The target is a PadR family transcriptional regulator.

Target sequence: MTTKILKLTPLTEATYYTLLALNEPLHGYGIIKKVEEMTSGRLILAAGTLYGVLTSLQKYQLIELDHEEEDNKKKKVYRITPLGRDLLDYELRRLEEMVANGKRGVSK

Starting minibinder sequence: DEEEEVREKMEELKEKLLEKYPGTAAEFFADLAYDMLDEEPFTPAQVEAFADEFEASVEAREKANQ

Predicted starting complex, target first:
């Protein structure tokens, strides 16, 4: 991972969950629904937020268009790249450290 | 027919967005709206709410790009 990609961390929740949702190929509305499902209704991505997240993730080659779904040319389908998965793994390790430290630091 | 009314409203939104905001942002929001209609039944009120959100989002994006 390059310095430019590491500067994206810590990820916003919108970016994190969008990237995580794209472990499977999804179109834009599918991403919104998947993120809503993963967060039990807590996070519902606004359209503008999703547009900005997808634009940024494509710019850094963390996601790509999935050309296997082009039978419907109006429906753009995205998926995570190996680089996107590396970033997701890096962020997950950071969050695991925070959780572990939090459990030890809380007086319960 | 509620489905036909929803489809008509979405076509009007798509035309308005593409006319006012030609570009990738407007195309994304129009495609997203059609994806929604393909996936779930929506009431006219829900479509109106999404239309307002989409237009606001497109406007903000185009303004930030200037």
């Amino acid at each position: 991972m390059t310095t430019k990609i590491l500067k994206l961390t810590p990820l916003t929740e919108a970016t994190y969950y969008t990237l995580l949702a794209l472990n499977e190929p999804l179109h834009g509305y599918g991403i919104i629904k998947k993120v809503e499902e993963m967060t039990s209704g807590r996070l519902i991505l606004a359209a503008g937020t999703l547009y900005g997240v997808l634009t940024s993730l494509q710019k850094y080659q963390l996601i790509e268009l999935d050309h296997e779904e082009e039978d419907n040319k109006k429906k753009k389908v995205y998926r995570i790249t190996p680089l996107g998965r590396d970033l997701l793994d890096y962020e997950l390790r950071r969050l695991e450290e925070m959780v572990a430290n939090g459990k030890r630091g809380v007086s319960k | 027919d509620e489905e036909e009314e929803v489809r008509e409203k979405m076509e009007e939104l798509k035309e308005k967005l593409l006319e006012k905001y030609p570009g990738t942002a407007a195309e994304f929001f129009a495609d997203l709206a059609y994806d929604m209609l393909d996936e779930e039944p929506f009431t006219p009120a829900q479509v109106e709410a999404f239309a307002d959100e989409f237009e606001a989002s497109v406007e903000a994006r185009e303004k930030a790009n200037q």

Every structure and every effect on binding described here is a computed prediction, and none has been measured.

Would you expect the binder mutation M36->N to destabilise the binder–target complex? Yes, the complex is predicted to be less stable. M36, in the binder's second helix, rests against target Y29, whereas the variant cannot be placed reliably on the target. A short, polar asparagine is probably a poor substitute for methionine beside an aromatic ring. The starting design stays.

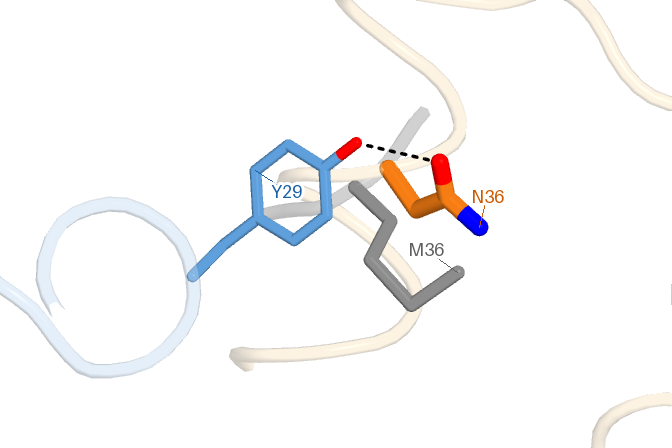
M36->N beside target Y29, with the old side chain gray, the new one orange and target residues blue. These views use one predicted model apiece and draw its polar contacts as dashes; some don't hold up in repeat predictions, and the text doesn't count them.

How should the variant with F28->M and S57->Q rank against the starting design? Below it in predicted binding, so neither mutation is kept. Binder F28, in the second helix, lies against target L50, Y51 and L54, while S57, in the third, meets target G48. No dependable pose emerges for the variant. Losing a ring from that hydrophobic patch is a plausible cause, but this trial cannot separate the two mutations.

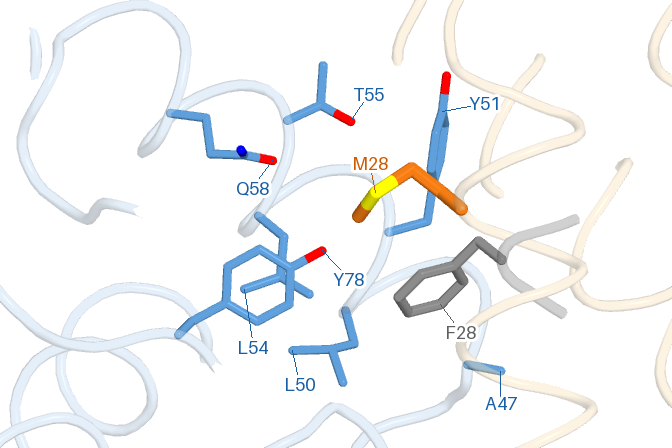
F28->M among target residues including L50, Y51 and L54.

True or false: G23->E with L32->V would outperform the starting design. True, the pair is predicted to bind better and becomes the best design so far. Binder position 23 makes no lasting target contact in either form. L32 touches target G28, Y29, I32 and A47, while the smaller valine keeps only A47. Binder F28 now reaches target G28 and A47, and binder Y34 meets target K73, although hydrogen bonds to target H27 and Y29 are lost. Valine may leave room for the F28 ring to settle, but E23 could also contribute.

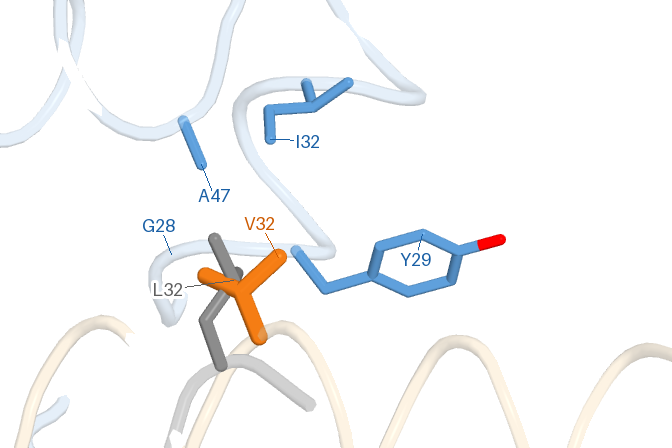
L32->V with target G28, Y29, I32 and A47.

Is binding worse or better with Y34->D and F54->W? Far worse, by prediction, and both are dropped. Binder Y34 leans on target K73, and F54, in the third helix, covers target A47, G48 and Y51. The variant has no trustworthy placement. Tryptophan may be too bulky where the binder closely approaches alanine and glycine, and aspartate cannot offer the lysine a ring to lie against.

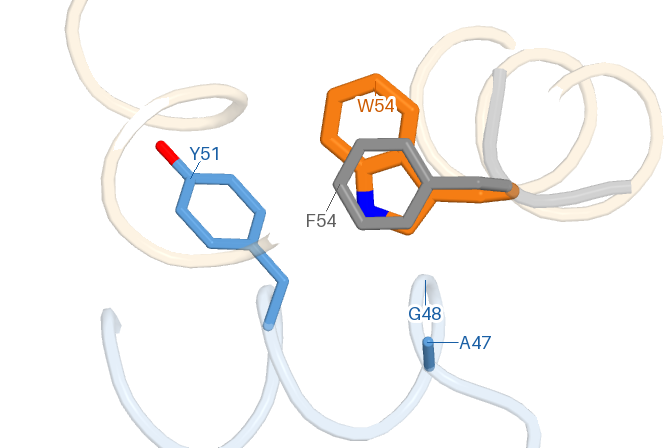
F54->W laid onto the earlier design's pose, with target A47, G48 and Y51.

Would you expect L18->G with T24->S to destabilise the complex? No, it is predicted to be stabilised, and both mutations are carried forward. Position 18, in the binder's first helix, has no steady contact with the target, and serine at 24 keeps threonine's hydrogen bond to target Y51 while losing its packing there. The gains appear in the third helix, where S57 hydrogen bonds to the backbone of target G48 and T49, and V58 meets target G48. The binder may have shifted slightly, though the contacts at the mutated sites do not explain the improvement.

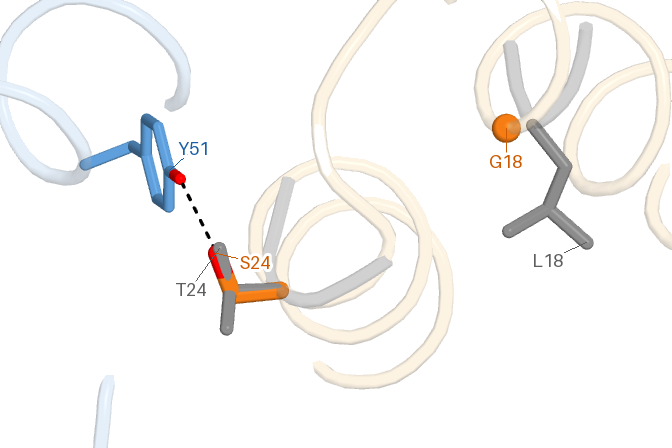
T24->S and L18->G, with target Y51.

How should the variant with E39->W and R61->I rank against the best design so far? Far below it in predicted binding, so it is set aside. Tryptophan still touches target Y29 but lacks the hydrogen bond that E39 makes to it. Isoleucine stays against target G52 but gives up arginine's hydrogen bond to that backbone and its contact with target V53. Binder S57 also loses its hydrogen bonds. Either mutation could be responsible, since each removes a polar interaction without reaching a new partner.

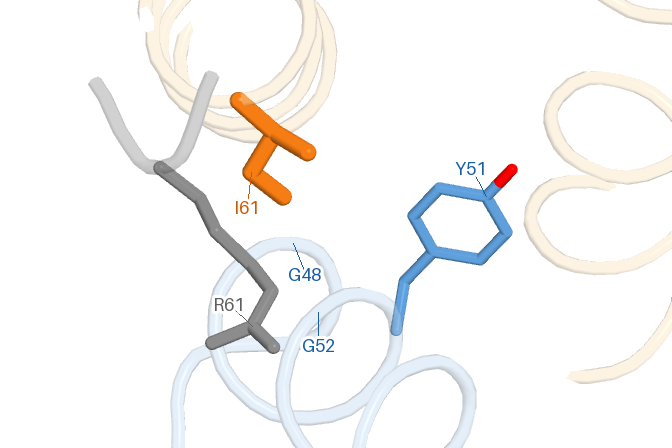
R61->I with target G48, Y51 and G52, the old binder laid onto the new pose.

True or false: F50->Y with F54->L would outperform the best design so far. False, it is expected to underperform and is not kept. Tyrosine at binder position 50 preserves the contact with target A47. Leucine at 54 also keeps that contact, but no longer covers target G48 and Y51. Binder F29 picks up contacts with this patch, apparently without compensating. A broad, flat ring at 54 seems to suit the surface better, although the added hydroxyl at 50 may carry its own cost.

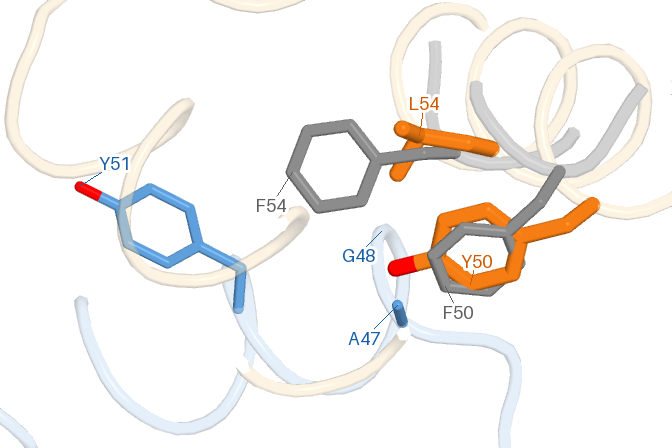
F54->L and F50->Y with target A47, G48 and Y51.

Is binding worse or better with S57->Q alone? Neither; predicted binding is about the same, so serine stays. Glutamine still sits against target G48 and hydrogen bonds to its backbone. The bond to target T49 disappears, as does binder V58's contact with target G48, which suggests that these are dispensable here. Glycine leaves its backbone accessible, and either polar side chain can make use of that.

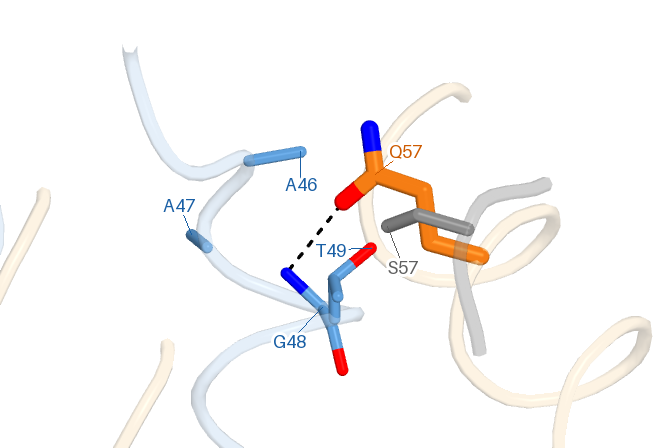
S57->Q with target A46, A47, G48 and T49.

Would you expect F28->M alone to destabilise the complex? Yes, the modelled complex is less stable, and F28 is retained. Its ring spans target G28, A47, L50, Y51 and L54, of which methionine reaches only G28 and Y51. A new salt bridge from binder E27 to target K76 and a hydrogen bond from binder D31 to target H27 do not make up the difference. Methionine is hydrophobic too, but probably too narrow to cover the patch.

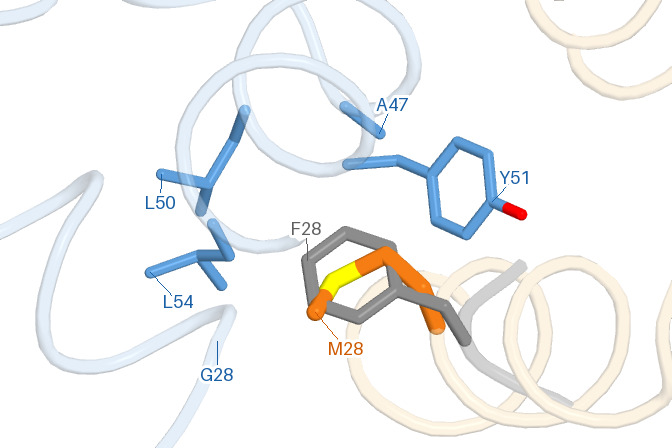
F28->M with target G28, A47, L50, Y51 and L54.

How should the F28->Y variant rank against the best design so far? Far below it in predicted binding, so phenylalanine again stays. Only a hydroxyl is added, yet no convincing bound arrangement is found. Among the target residues around F28, notably L50 and L54, that hydroxyl may lack either room or a hydrogen bond partner. An aromatic ring alone is apparently not enough.

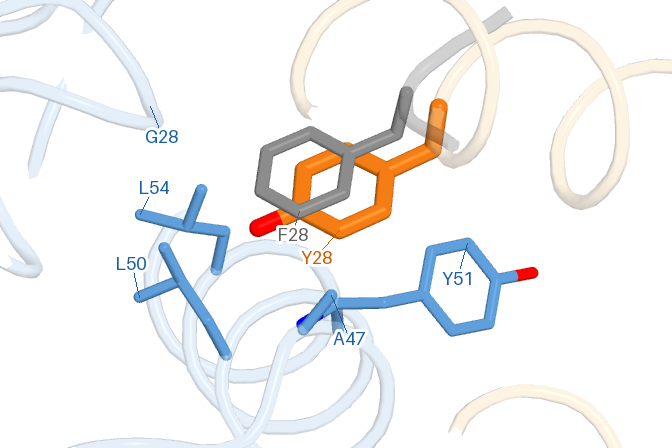
F28->Y with target G28, A47, L50, Y51 and L54.

True or false: V32->W with D35->T would outperform the best design so far. False, it is predicted to bind far worse and is discarded. Binder V32 touches target A47, while D35 hydrogen bonds to target H27, lies against target Y29 and forms a salt bridge with target K75. Where the variant would sit is uncertain. Tryptophan may overfill a space that accepts valine or leucine, while threonine removes a charge and is poorly suited to a helix.

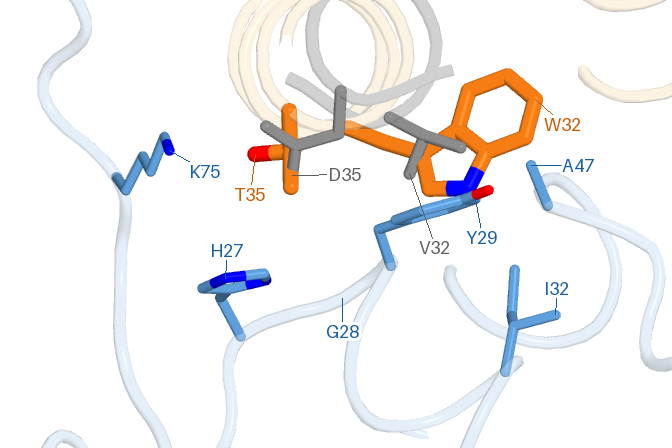
D35->T and V32->W with target residues including H27, Y29, A47 and K75.

Is binding worse or better with F50->M and F54->T? Far worse in the prediction, so both phenylalanines remain. The two binder rings share target A47, and F54 extends to target G48 and Y51. Without them, the binder finds no reliable pose. The likely cost is lost hydrophobic surface, though each mutation's share is unknown.

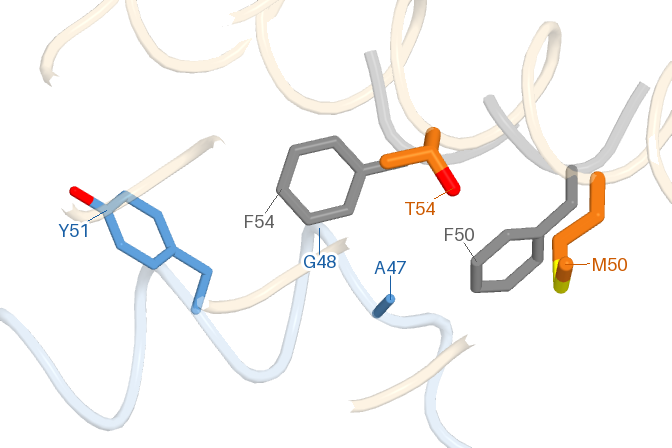
F54->T and F50->M with target A47, G48 and Y51.

Would you expect E39->L with R61->K to destabilise the complex? Yes, stability is predicted to fall, and the pair is left behind. Leucine stays against target Y29 but cannot hydrogen bond to it. Lysine keeps arginine's charge and its contact with target G52, yet loses both the backbone hydrogen bond and the contact with target V53. Positive charge at 61 thus seems insufficient to preserve these interactions, although the damage could equally come from position 39.

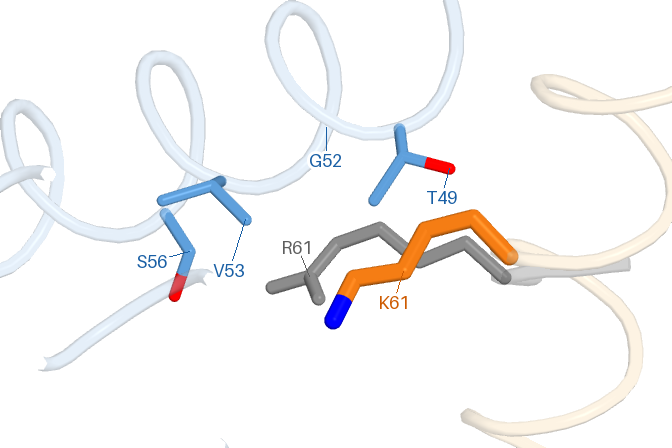
R61->K with target T49, G52, V53 and S56.

How should the R61->F variant rank against the best design so far? Far above it in predicted binding, and it takes over that place. Phenylalanine gives up the hydrogen bond to the backbone of target G52 but lies against both G52 and V53, whereas isoleucine and lysine miss V53. Binder S24 also gains packing against target Y51. This lone mutation earns the credit, probably because a rigid, flat ring fits over glycine and valine without the cost of partly burying a charge.

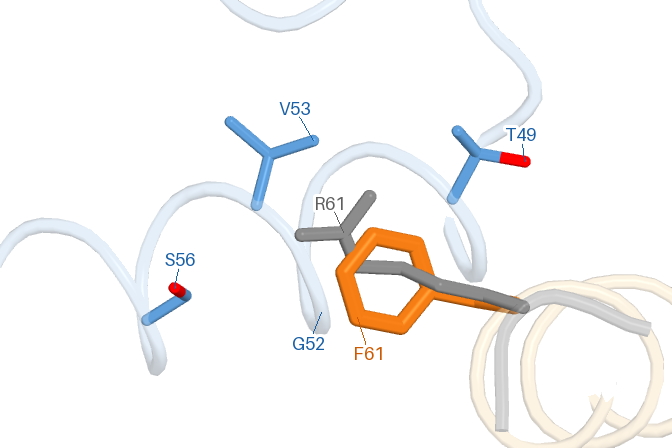
R61->F with target T49, G52, V53 and S56.

True or false: S24->W with S57->N would outperform the best design so far. False, its computed binding is worse, and neither is adopted. Tryptophan spreads across target Y51, L54, T55, K76 and Y78 and hydrogen bonds to Y78, but serine's bond to Y51 is gone. Asparagine touches target G48 without bonding to its backbone. Either lost hydrogen bond may matter more than the added surface.

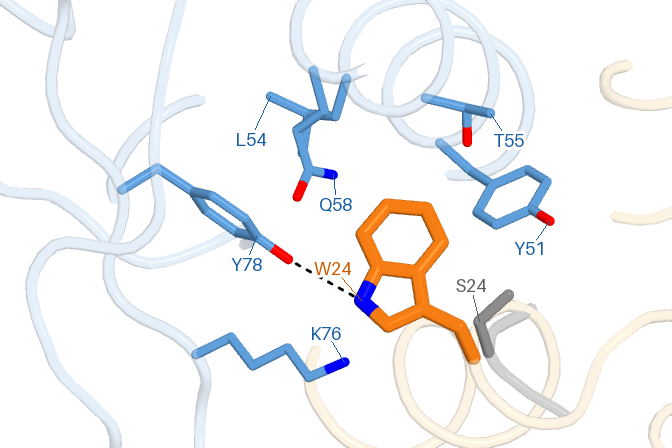
S24->W with target residues including Y51, L54, T55, K76 and Y78.

Is binding worse or better with D35->G and S57->Q? Better, by prediction, and both join the best design so far. Glycine only grazes target Y29, giving up aspartate's links to target H27 and K75. However, binder D31 now hydrogen bonds to target H27, and binder E27 forms a salt bridge with target K76. Glutamine keeps the backbone bond to target G48, adds one to target A47 and touches target A46. The earlier tie for S57->Q hints that glycine matters, but position 61 has changed since then, so neither mutation can claim the gain alone.

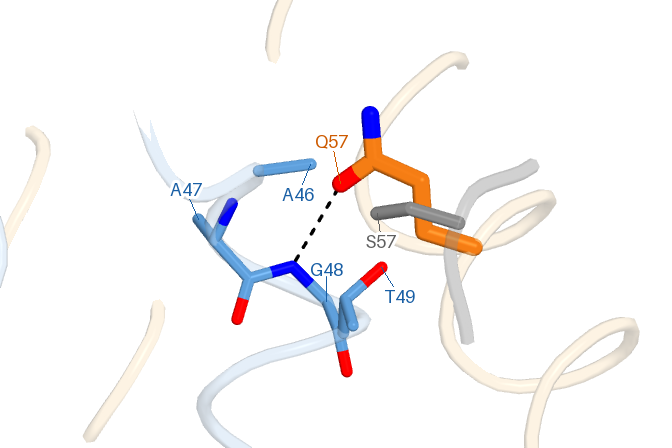
S57->Q with target A46, A47, G48 and T49.

Would you expect G35->W to destabilise the complex? Yes, it is predicted to, and glycine stays. Tryptophan reaches target H27, Y29, K73 and K75, but binder D31 loses its hydrogen bonds to target H27 and to the backbone of target G28. Bulk at 35 appears to displace polar contacts that are worth more than the new packing.

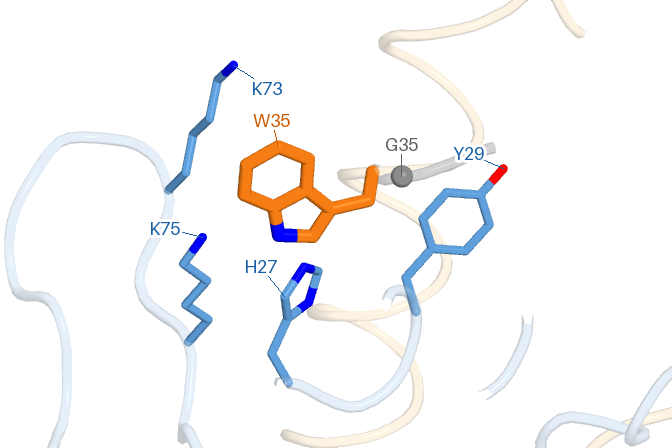
G35->W with target H27, Y29, K73 and K75.

The best design overall carries L18->G, G23->E, T24->S, L32->V, D35->G, S57->Q and R61->F. It is predicted to bind far better than the starting design, with a confidently modelled interface.

Final sequence: DEEEEVREKMEELKEKLGEKYPESAAEFFADVAYGMLDEEPFTPAQVEAFADEFEAQVEAFEKANQ

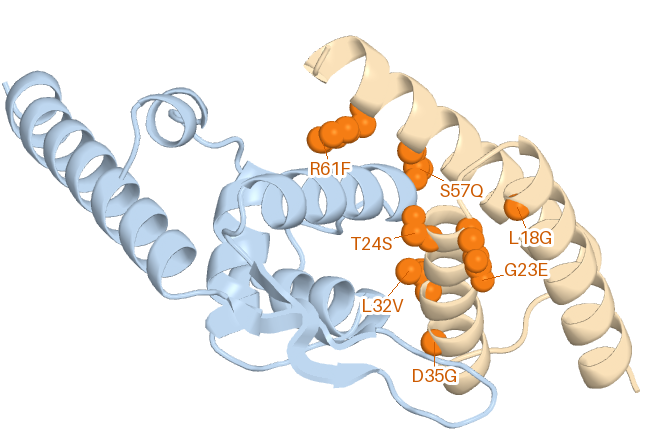
The whole final complex, with the target pale blue, the binder pale orange and side chains that differ from the start as orange spheres.

The predictions favor a binder whose second and third helices lay phenylalanines along the target helix from A47 to L54. Binder F28 covers the patch around target L50, Y51 and L54, binder F50 and F54 meet target A47, and binder F61 lies over target G52 and V53. The evidence is clearest at 28 and 61, where single mutations isolate the effect.

Around these rings, the favored design places polar side chains against specific partners: S24 with target Y51, Q57 with the backbone of target A47 and G48, D31 with target H27, E27 with target K76, and E39 with target Y29 and K33. It keeps hydrophobic M36 against target Y29, with compact residues at 32 and 35.

The predictions argue against methionine or tyrosine at binder position 28, asparagine at 36 and tryptophan at 35. Less certainly, because these mutations come in pairs, they also discourage tryptophan at 24 or 32, replacing F54, and hydrophobic residues at 39. On this target, a larger side chain that touches more surface can still lower predicted binding when well-placed hydrogen bonds are lost.